# Substitutions in an antibody Fv against a Treponema MerR family transcriptional regulator

Target sequence: MASYSIGDVEKILQVKAHVLRYWEREIPLIQPRKDINGRRIYSSRDVRILLRLKHLLYQKRYTIEGAREELLRELSGPTQDLLAQVDEIRSELLQIFMMVHKWTKDDDEPLSPTDSTTEP

Starting Fv, numbered sequentially along each chain: VH: EVQLVESGGGLVQPGGSLRLSCAASGFTSDFGELHWVRQAPGKGLEWVAYINMIEDLTSYADSVKGRFTISADTSKNTAYLQMNSLRAEDTAVYYCARTIKYYDGYYPPRRSYALVYWGQGTLVTVSS VL: DIQMTQSPSSLSASVGDRVTITCRASQSIDNHLAWYQQKPGKAPKLLIYSASTLQSGVPSRFSGSRSGTDFTLTISSLQPEDFATYYCQQMKSRRVTFGQGTKVEIK

Backbone model:
Amino acid sequence: MASYSIGDVEKILQVKAHVLRYWEREIPLIQPRKDINGRRIYSSRDVRILLRLKHLLYQKRYTIEGAREELLRELSGPTQDLLAQVDEIRSELLQIFMMVHKWTKDDDEPLSPTDSTTEP
Amino acid sequence: EVQLVESGGGLVQPGGSLRLSCAASGFTSDFGELHWVRQAPGKGLEWVAYINMIEDLTSYADSVKGRFTISADTSKNTAYLQMNSLRAEDTAVYYCARTIKYYDGYYPPRRSYALVYWGQGTLVTVSS
Amino acid sequence: DIQMTQSPSSLSASVGDRVTITCRASQSIDNHLAWYQQKPGKAPKLLIYSASTLQSGVPSRFSGSRSGTDFTLTISSLQPEDFATYYCQQMKSRRVTFGQGTKVEIK
């Protein structure tokens, strides 16, 4: 399945919905569609951009503006074809990850040991 | 009018604790990023800590990590710096400082990459 | 952490002189560098952000430039009110670092 609800994205990213909405306001690359009821619909590409953003903010400790600039560079750089291939692989891994989580019959359990984090 | 006001400084003995406050007013809606920066007498600026009030995401200088805790109360538009196990080298003027968003004709508003608003500073003296 | 090496630590100059202050980052920070002016007993004041963009209200005699990881603040014609301490600062990372400062004194 190529679409995700905000609840699905919260589980995948281990990031609260209000933080995701904040990131969308700050990062123009993240513009999910909305369904007829106004609910956000995230594509596999949207989720992959959000995962990369989380990494830049939490692991690389960039400021949000620094992360925005890095994302723009990565998506417009000379490795665009390579990024498309990586996007496909990451999308396949995400689908497998969601399948494994569903098979454990624990839809509410986080898939990562990391929740919303502060720098330790 | 945009304003940051620090409070809570004072004289404390080594090993003691203080809690600094930074009250923000005149900011329209965005809980931007807030920093604490200190300056020992006659010395340069030293960054201390950071919080993004929306994400509750924090970062600390190595010199204070494990001893200082930054937090915020968004309902009061106030950030805090809890300082424990204070040492003589923590003696400094402590400033809170904040980035801003610009609307430069493009959406979304951009951040300044810099600390635009600064409070007046509050003095913390750690001596026996 | 990203180290900011600022030089010189101090300098003496006359009104009208051209003054340059340099700052070197220990790794790439793109253009995420700011310059501040601080007078005794006052909070720092932002002069330049994004390496070369002049903050509103700052006189045009101030300018910033970048070459790789080397950054320069230039005051084209020093004025009496420019005697202060200047700091560079990187904000690529939220683990912010400042240069050591450059005190500019009247000669």

All structures and binding changes described here are computational predictions, not experimental observations.

## VH E55M with VL H32L/K92L

Predicted affinity rose sharply, and this mutant became the baseline. In CDR-H2, VH Met55 gave up the glutamate's hydrogen bond to target Trp23 but nestled among Tyr22, Trp23, Leu57 and Tyr58. VL Leu32 (CDR-L1) traded a hydrogen bond to target Glu69 for packing against Glu65 and Glu69. VL Leu92 (CDR-L3) removed a positive charge near target Arg73 and lay against Tyr62 and Gly66. Nonpolar side chains probably suited these surfaces, though their individual shares are unknown.

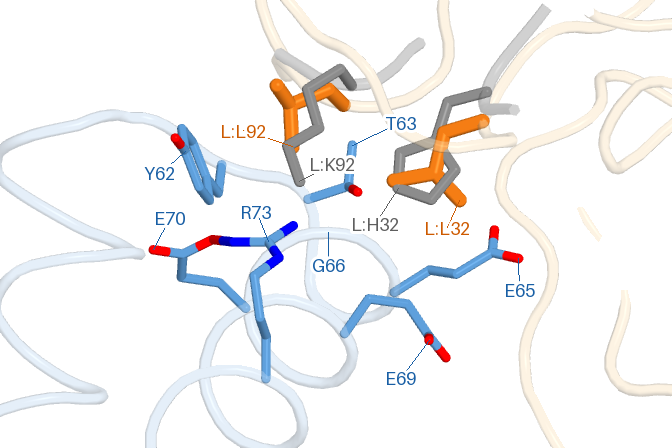
VL K92L and H32L near target Tyr62, Glu65 and Glu69, with old side chains gray, new ones orange and target residues blue. Dashes in these pictures mark polar contacts in a single prediction; the text follows the consensus of the predictions, so the two can differ.

## VH E33H with VL D30N/L92V

This mutant came out far behind in the prediction. VH His33 (CDR-H1) gained a hydrogen bond to target Tyr22, but VL Asn30 (CDR-L1) lost the aspartate's salt bridge to target Arg73, and the shorter VL Val92 no longer reached target Gly66. Either loss may have mattered.

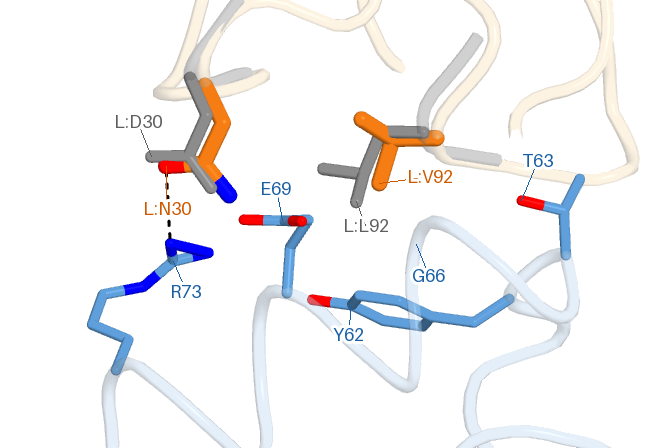
VL L92V and D30N near target Tyr62, Gly66 and Arg73, with the old binder overlaid on the new pose.

## VH N52H with VL R94A

Predicted affinity held steady, so the baseline stayed. VH His52 (CDR-H2) preserved the hydrogen bond to target Tyr22 and added packing there. VL Ala94 (CDR-L3) lost the arginine's hydrogen bonds to the backbone of target Leu57 and Tyr62, retaining its main-chain bond to Arg61. Gains and losses may have cancelled.

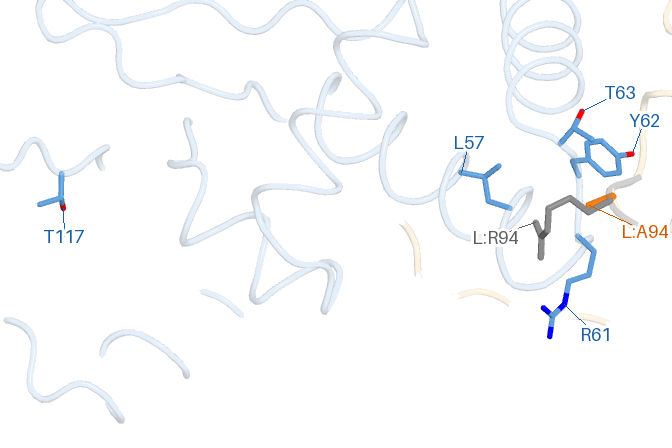
VL R94A beside target Leu57, Arg61 and Tyr62.

## VH P109W with VL R95P

The pair came out ahead in the prediction and was carried forward. VH Trp109 (CDR-H3) rested against target Pro28, where the original proline had no lasting contact. VL Pro95 (CDR-L3) sacrificed a salt bridge to target Glu119 but removed a positive charge beside Arg61. Both ring packing and reduced repulsion could have helped.

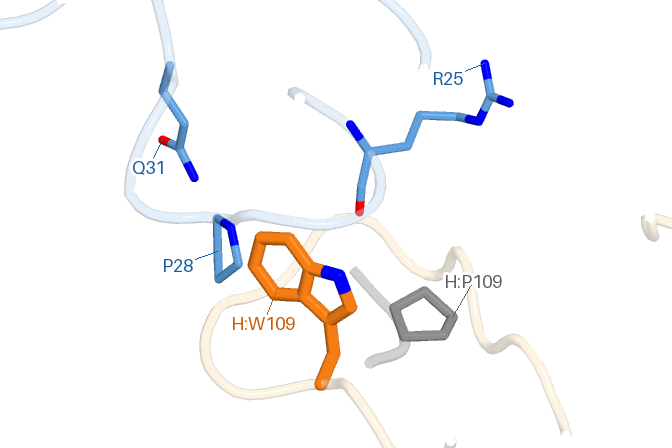
VH P109W near target Arg25 and Pro28, with the old binder overlaid on the new pose.

## VH Y103W with VL D30G

The prediction was essentially unchanged, and neither substitution was kept. VH residue 103 (CDR-H3) made no persistent contact with either ring. VL Gly30 removed a negative charge near target Glu70, while VH Lys101 lost its salt bridge to target Glu26, perhaps offsetting that relief.

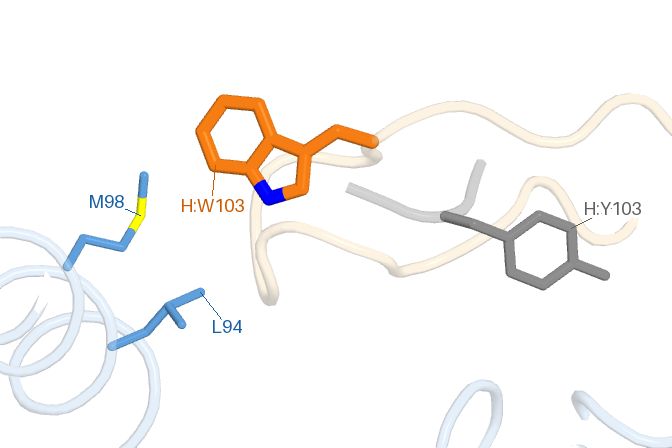
VH Y103W with target Leu94 and Met98, the old binder overlaid on the new pose.

## VH E33L/Y103F

Predicted affinity fell. In this baseline VH Glu33 hydrogen-bonded to target Tyr22, which leucine cannot do with its side chain. VH Phe103 remained out of contact, making position 33 the likelier cause. A hydrogen bond alone may not suffice there, however, since the His33 mutant had one and also fell behind.

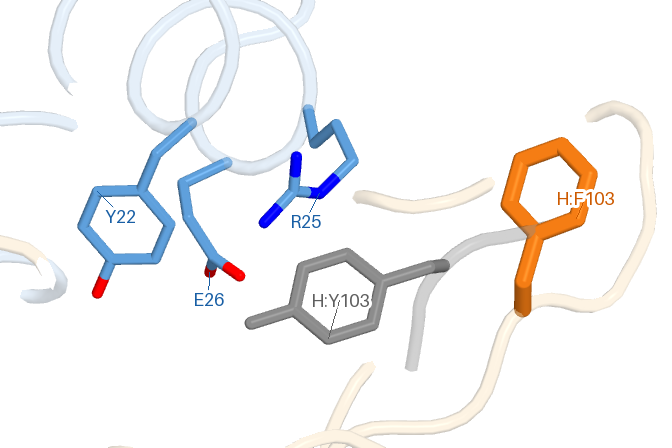
VH Y103F with target Tyr22, Arg25 and Glu26.

## VH G32P/V116A with VL S93I

These substitutions raised predicted affinity and formed the next baseline. VH Pro32 (CDR-H1) met the ring of target Tyr22, which glycine had not engaged. VL Ile93 (CDR-L3) extended the serine's contact with target Tyr62 to Arg61, while VH Ala116 (CDR-H3) stayed off the target. The pose shifted, and VH Arg111 formed a salt bridge to target Glu26. Added nonpolar contact plausibly contributed.

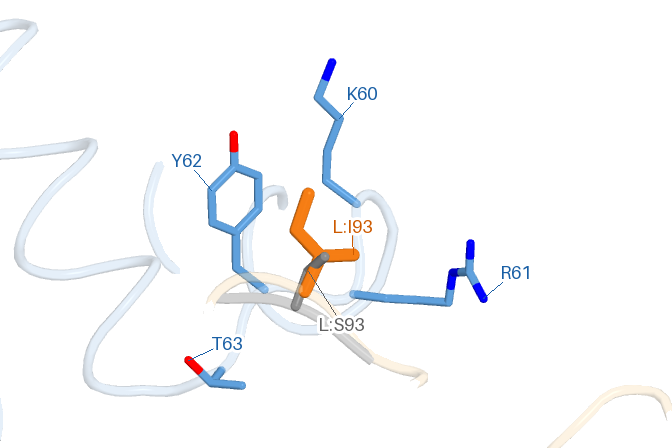
VL S93I beside target Arg61 and Tyr62, with the old binder overlaid on the new pose.

## VH M53L with VL N31Y/M91L

The mutant drew level in the prediction and was set aside. VH Leu53 (CDR-H2), like the methionine, had no stable contact. VL Leu91 (CDR-L3) kept a main-chain hydrogen bond to target Thr63. VL Tyr31 (CDR-L1) newly touched and hydrogen-bonded to target Glu69, without evident benefit.

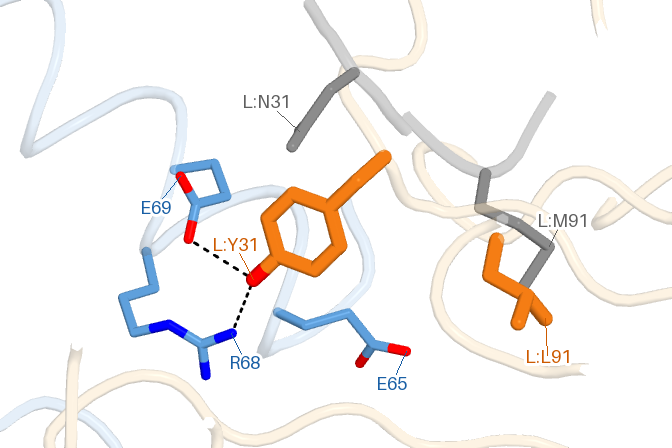
VL M91L and N31Y near target Glu65, Arg68 and Glu69.

## VH N52H/S112T with VL R94A

Predicted affinity dropped steeply. The Fv adopted a different pose, in which VH His52 only grazed target Tyr22 and VL Ala94 lost all the arginine's contacts with target Leu57, Arg61 and Tyr62. VH Thr112 (CDR-H3) lost the serine's marginal contact with target Glu65. Weakening two attachment points together may have let the binder move.

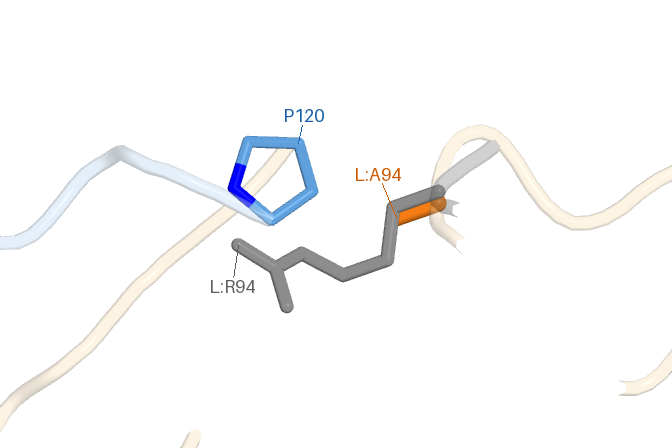
VL R94A with target Pro120, the old binder overlaid on the new pose.

## VL R94A/V96L

Here predicted affinity barely moved, leaving the baseline in place. VL Ala94 lost the side-chain hydrogen bonds but stayed against target Arg61. VL Leu96 (CDR-L3) leaned on target Thr63, which valine had only brushed, and VH Ser59 and Tyr60 gained hydrogen bonds to target Arg61. These contacts may have compensated for the missing arginine.

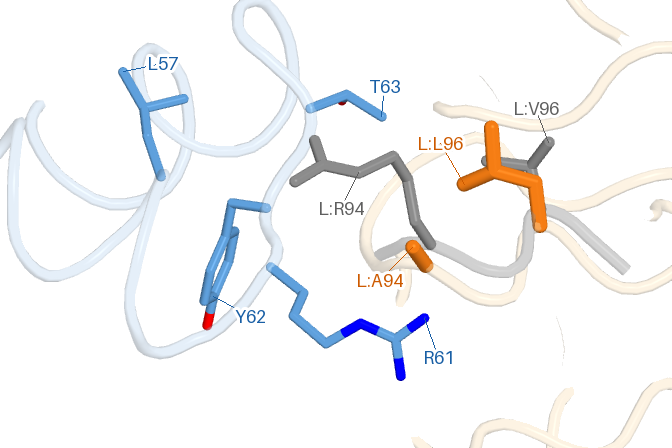
VL R94A and V96L beside target Arg61, Tyr62 and Thr63.

## VH L57Y with VL M91A/R94Y

The prediction put this mutant well behind. VH Tyr57 (CDR-H2) still touched target Tyr58, and VL Ala91 still bonded to target Thr63. VL Tyr94 lay along target Arg61, Tyr62 and Thr63 but lacked the arginine's bonds to the Leu57 and Tyr62 backbone. VH Pro32, Arg111 and Tyr113 also lost contacts, suggesting that the changes unsettled the wider interface.

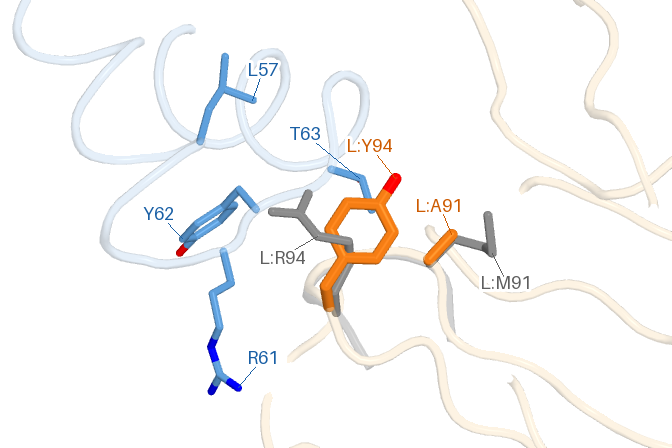
VL R94Y and M91A near target Leu57, Arg61, Tyr62 and Thr63.

## VH W109Y with VL D30S/L92Y

No clear change in affinity was predicted, and the baseline stood. VH Tyr109 maintained the packing against target Pro28 but lost a backbone hydrogen bond to Arg68. VL Tyr92 still covered target Tyr62 and Gly66 and added a hydrogen bond to Glu70, while VL Ser30 bonded to target Glu69. Such bonds may gain little when they merely replace water.

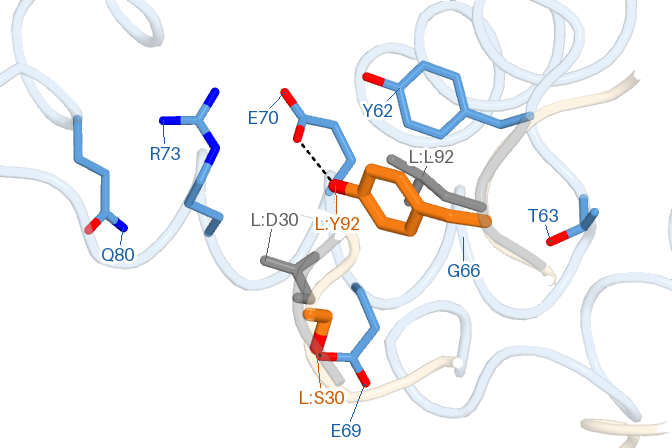
VL L92Y and D30S near target Tyr62, Gly66, Glu69 and Glu70.

## VH Y107R with VL D30N/P95G

A large fall in predicted affinity followed, and the complex could not be modelled reliably. VH Tyr107 (CDR-H3) had made no steady contact, while VL Asp30 and Pro95 had only skimmed target Glu69 and Arg61, respectively. The contacts do not explain the result, though glycine may have loosened CDR-L3.

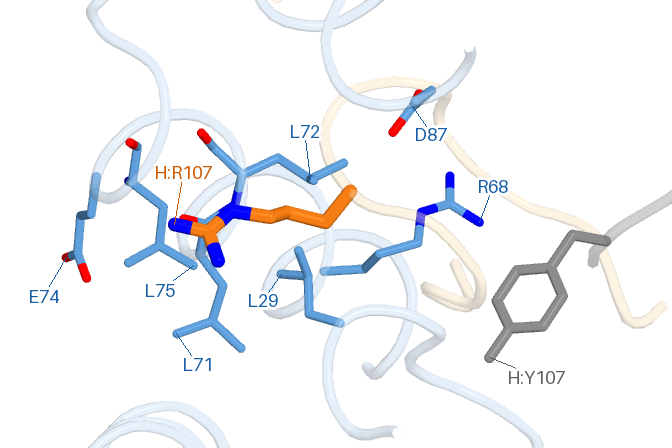
VH Y107R near target Leu29, Arg68 and Leu71, with the mutant overlaid on the earlier pose.

## VH S112T with VL R94A

This pair also finished far behind in the prediction, with no dependable binding arrangement. VH Ser112 had scarcely reached target Glu65, whereas VL Arg94 had gripped the backbone at target Leu57, Arg61 and Tyr62. Removing the arginine without the accompanying VL Leu96 was a plausible cause.

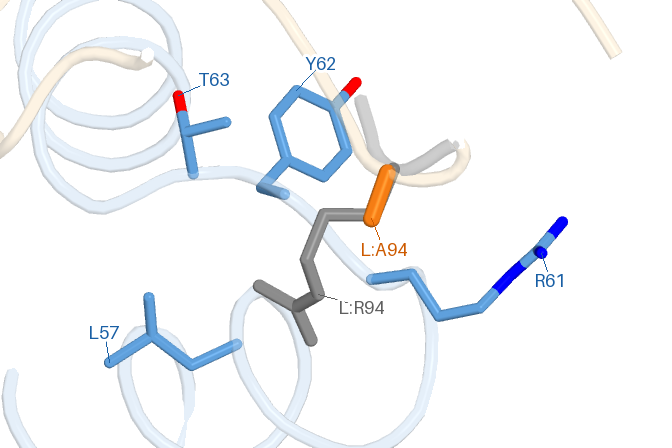
VL R94A near target Leu57, Arg61 and Tyr62, with the mutant overlaid on the earlier pose.

## VH N52H with VL R94A on the updated baseline

Predicted affinity fell heavily, and the Fv's placement was uncertain. The substitutions replaced the side chains bonded to target Tyr22 and to the Leu57 and Tyr62 backbone. The same pair had been neutral earlier, so the intervening substitutions apparently changed what the interface could tolerate.

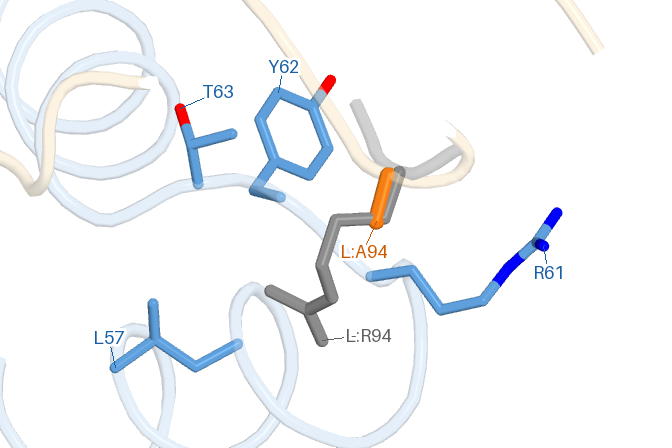
VL R94A near target Leu57, Arg61 and Thr63, with the mutant overlaid on the earlier pose.

## VH W109S/S112T with VL D30S

The mutant roughly matched the baseline in the prediction and was not adopted. VH Ser109 lost contact with target Pro28 and Arg68, and VH Arg111 and Tyr113 lost hydrogen bonds. VH Thr112 made no lasting contact, and VL Ser30 just brushed target Glu69. Why the losses cost so little is unclear, but neither VH Trp109 nor Ser112 appeared essential.

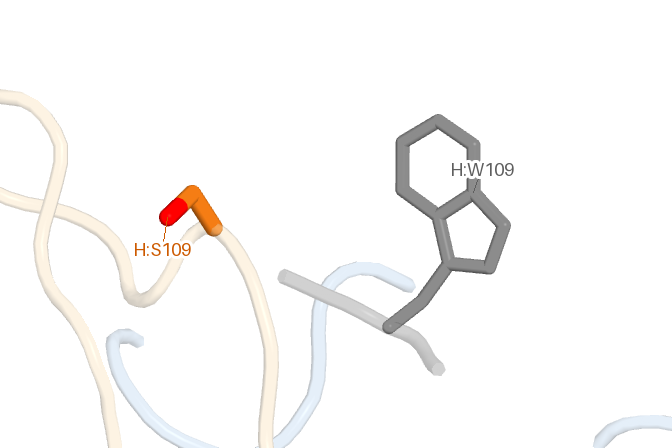
VH W109S, with the old binder overlaid on the new pose and no target residue near enough to draw.

## VH P108K with VL R94Y

Predicted affinity declined sharply, and no trustworthy pose emerged. VH Pro108 (CDR-H3) had no steady contact but may have shaped its loop. VL Tyr94 again displaced the arginine that bonded to the backbone of target Leu57 and Tyr62. Either substitution could have been responsible.

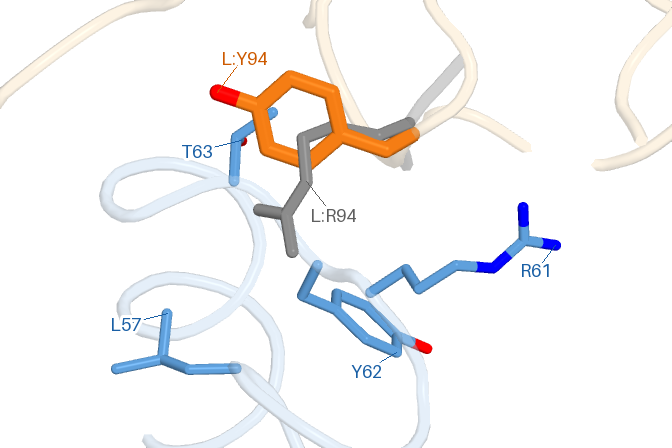
VL R94Y near target Leu57, Arg61 and Tyr62, with the mutant overlaid on the earlier pose.

## The final design and what the predictions favor

The best design carried VH G32P/E55M/P109W/V116A and VL H32L/K92L/S93I/R95P. It was predicted to bind far better than the starting Fv, with a confidently modelled interface.

Final sequences: VH: EVQLVESGGGLVQPGGSLRLSCAASGFTSDFPELHWVRQAPGKGLEWVAYINMIMDLTSYADSVKGRFTISADTSKNTAYLQMNSLRAEDTAVYYCARTIKYYDGYYPWRRSYALAYWGQGTLVTVSS VL: DIQMTQSPSSLSASVGDRVTITCRASQSIDNLLAWYQQKPGKAPKLLIYSASTLQSGVPSRFSGSRSGTDFTLTISSLQPEDFATYYCQQMLIRPVTFGQGTKVEIK

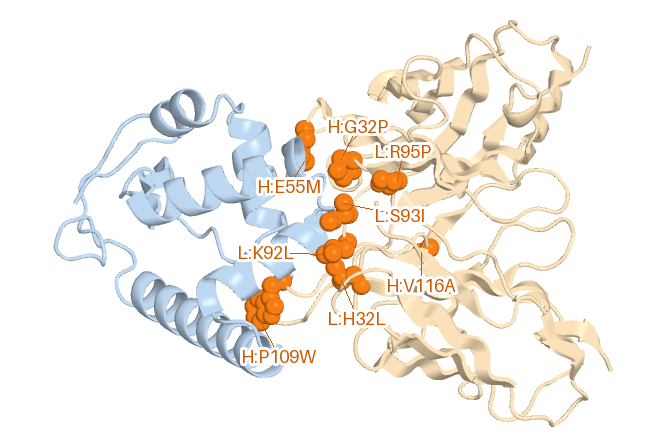
The final complex, with the target pale blue, the binder pale orange and substituted side chains as orange spheres.

The predictions favored nonpolar cover for the helical surface around target Tyr22, Leu57 and Tyr58, supplied by VH Pro32, Ile54, Met55 and Leu57, with VH Asn52 hydrogen-bonding to Tyr22. Target Glu26 was paired with positive side chains, VH Lys101 and Arg111, while VH Tyr113 and VL Leu32 lay against target Glu65.

Along the target's Arg61–Thr63 loop, the predictions favored main-chain hydrogen bonds from CDR-L3, a side chain at VL 92 large enough to reach target Gly66, isoleucine at VL 93 and arginine at VL 94. Alanine at VL 94 was tolerated only in some combinations, and both mutants with tyrosine there fell far behind.

They also argued against replacing VH Glu33, placing asparagine at VL 30, or restoring positive charges at VL 92 and 95, near target Arg73 and Arg61. Extra hydrogen bonds to target Glu69 and Glu70 brought no predicted gain. Because every mutant combined substitutions, these preferences remain inferences about each position.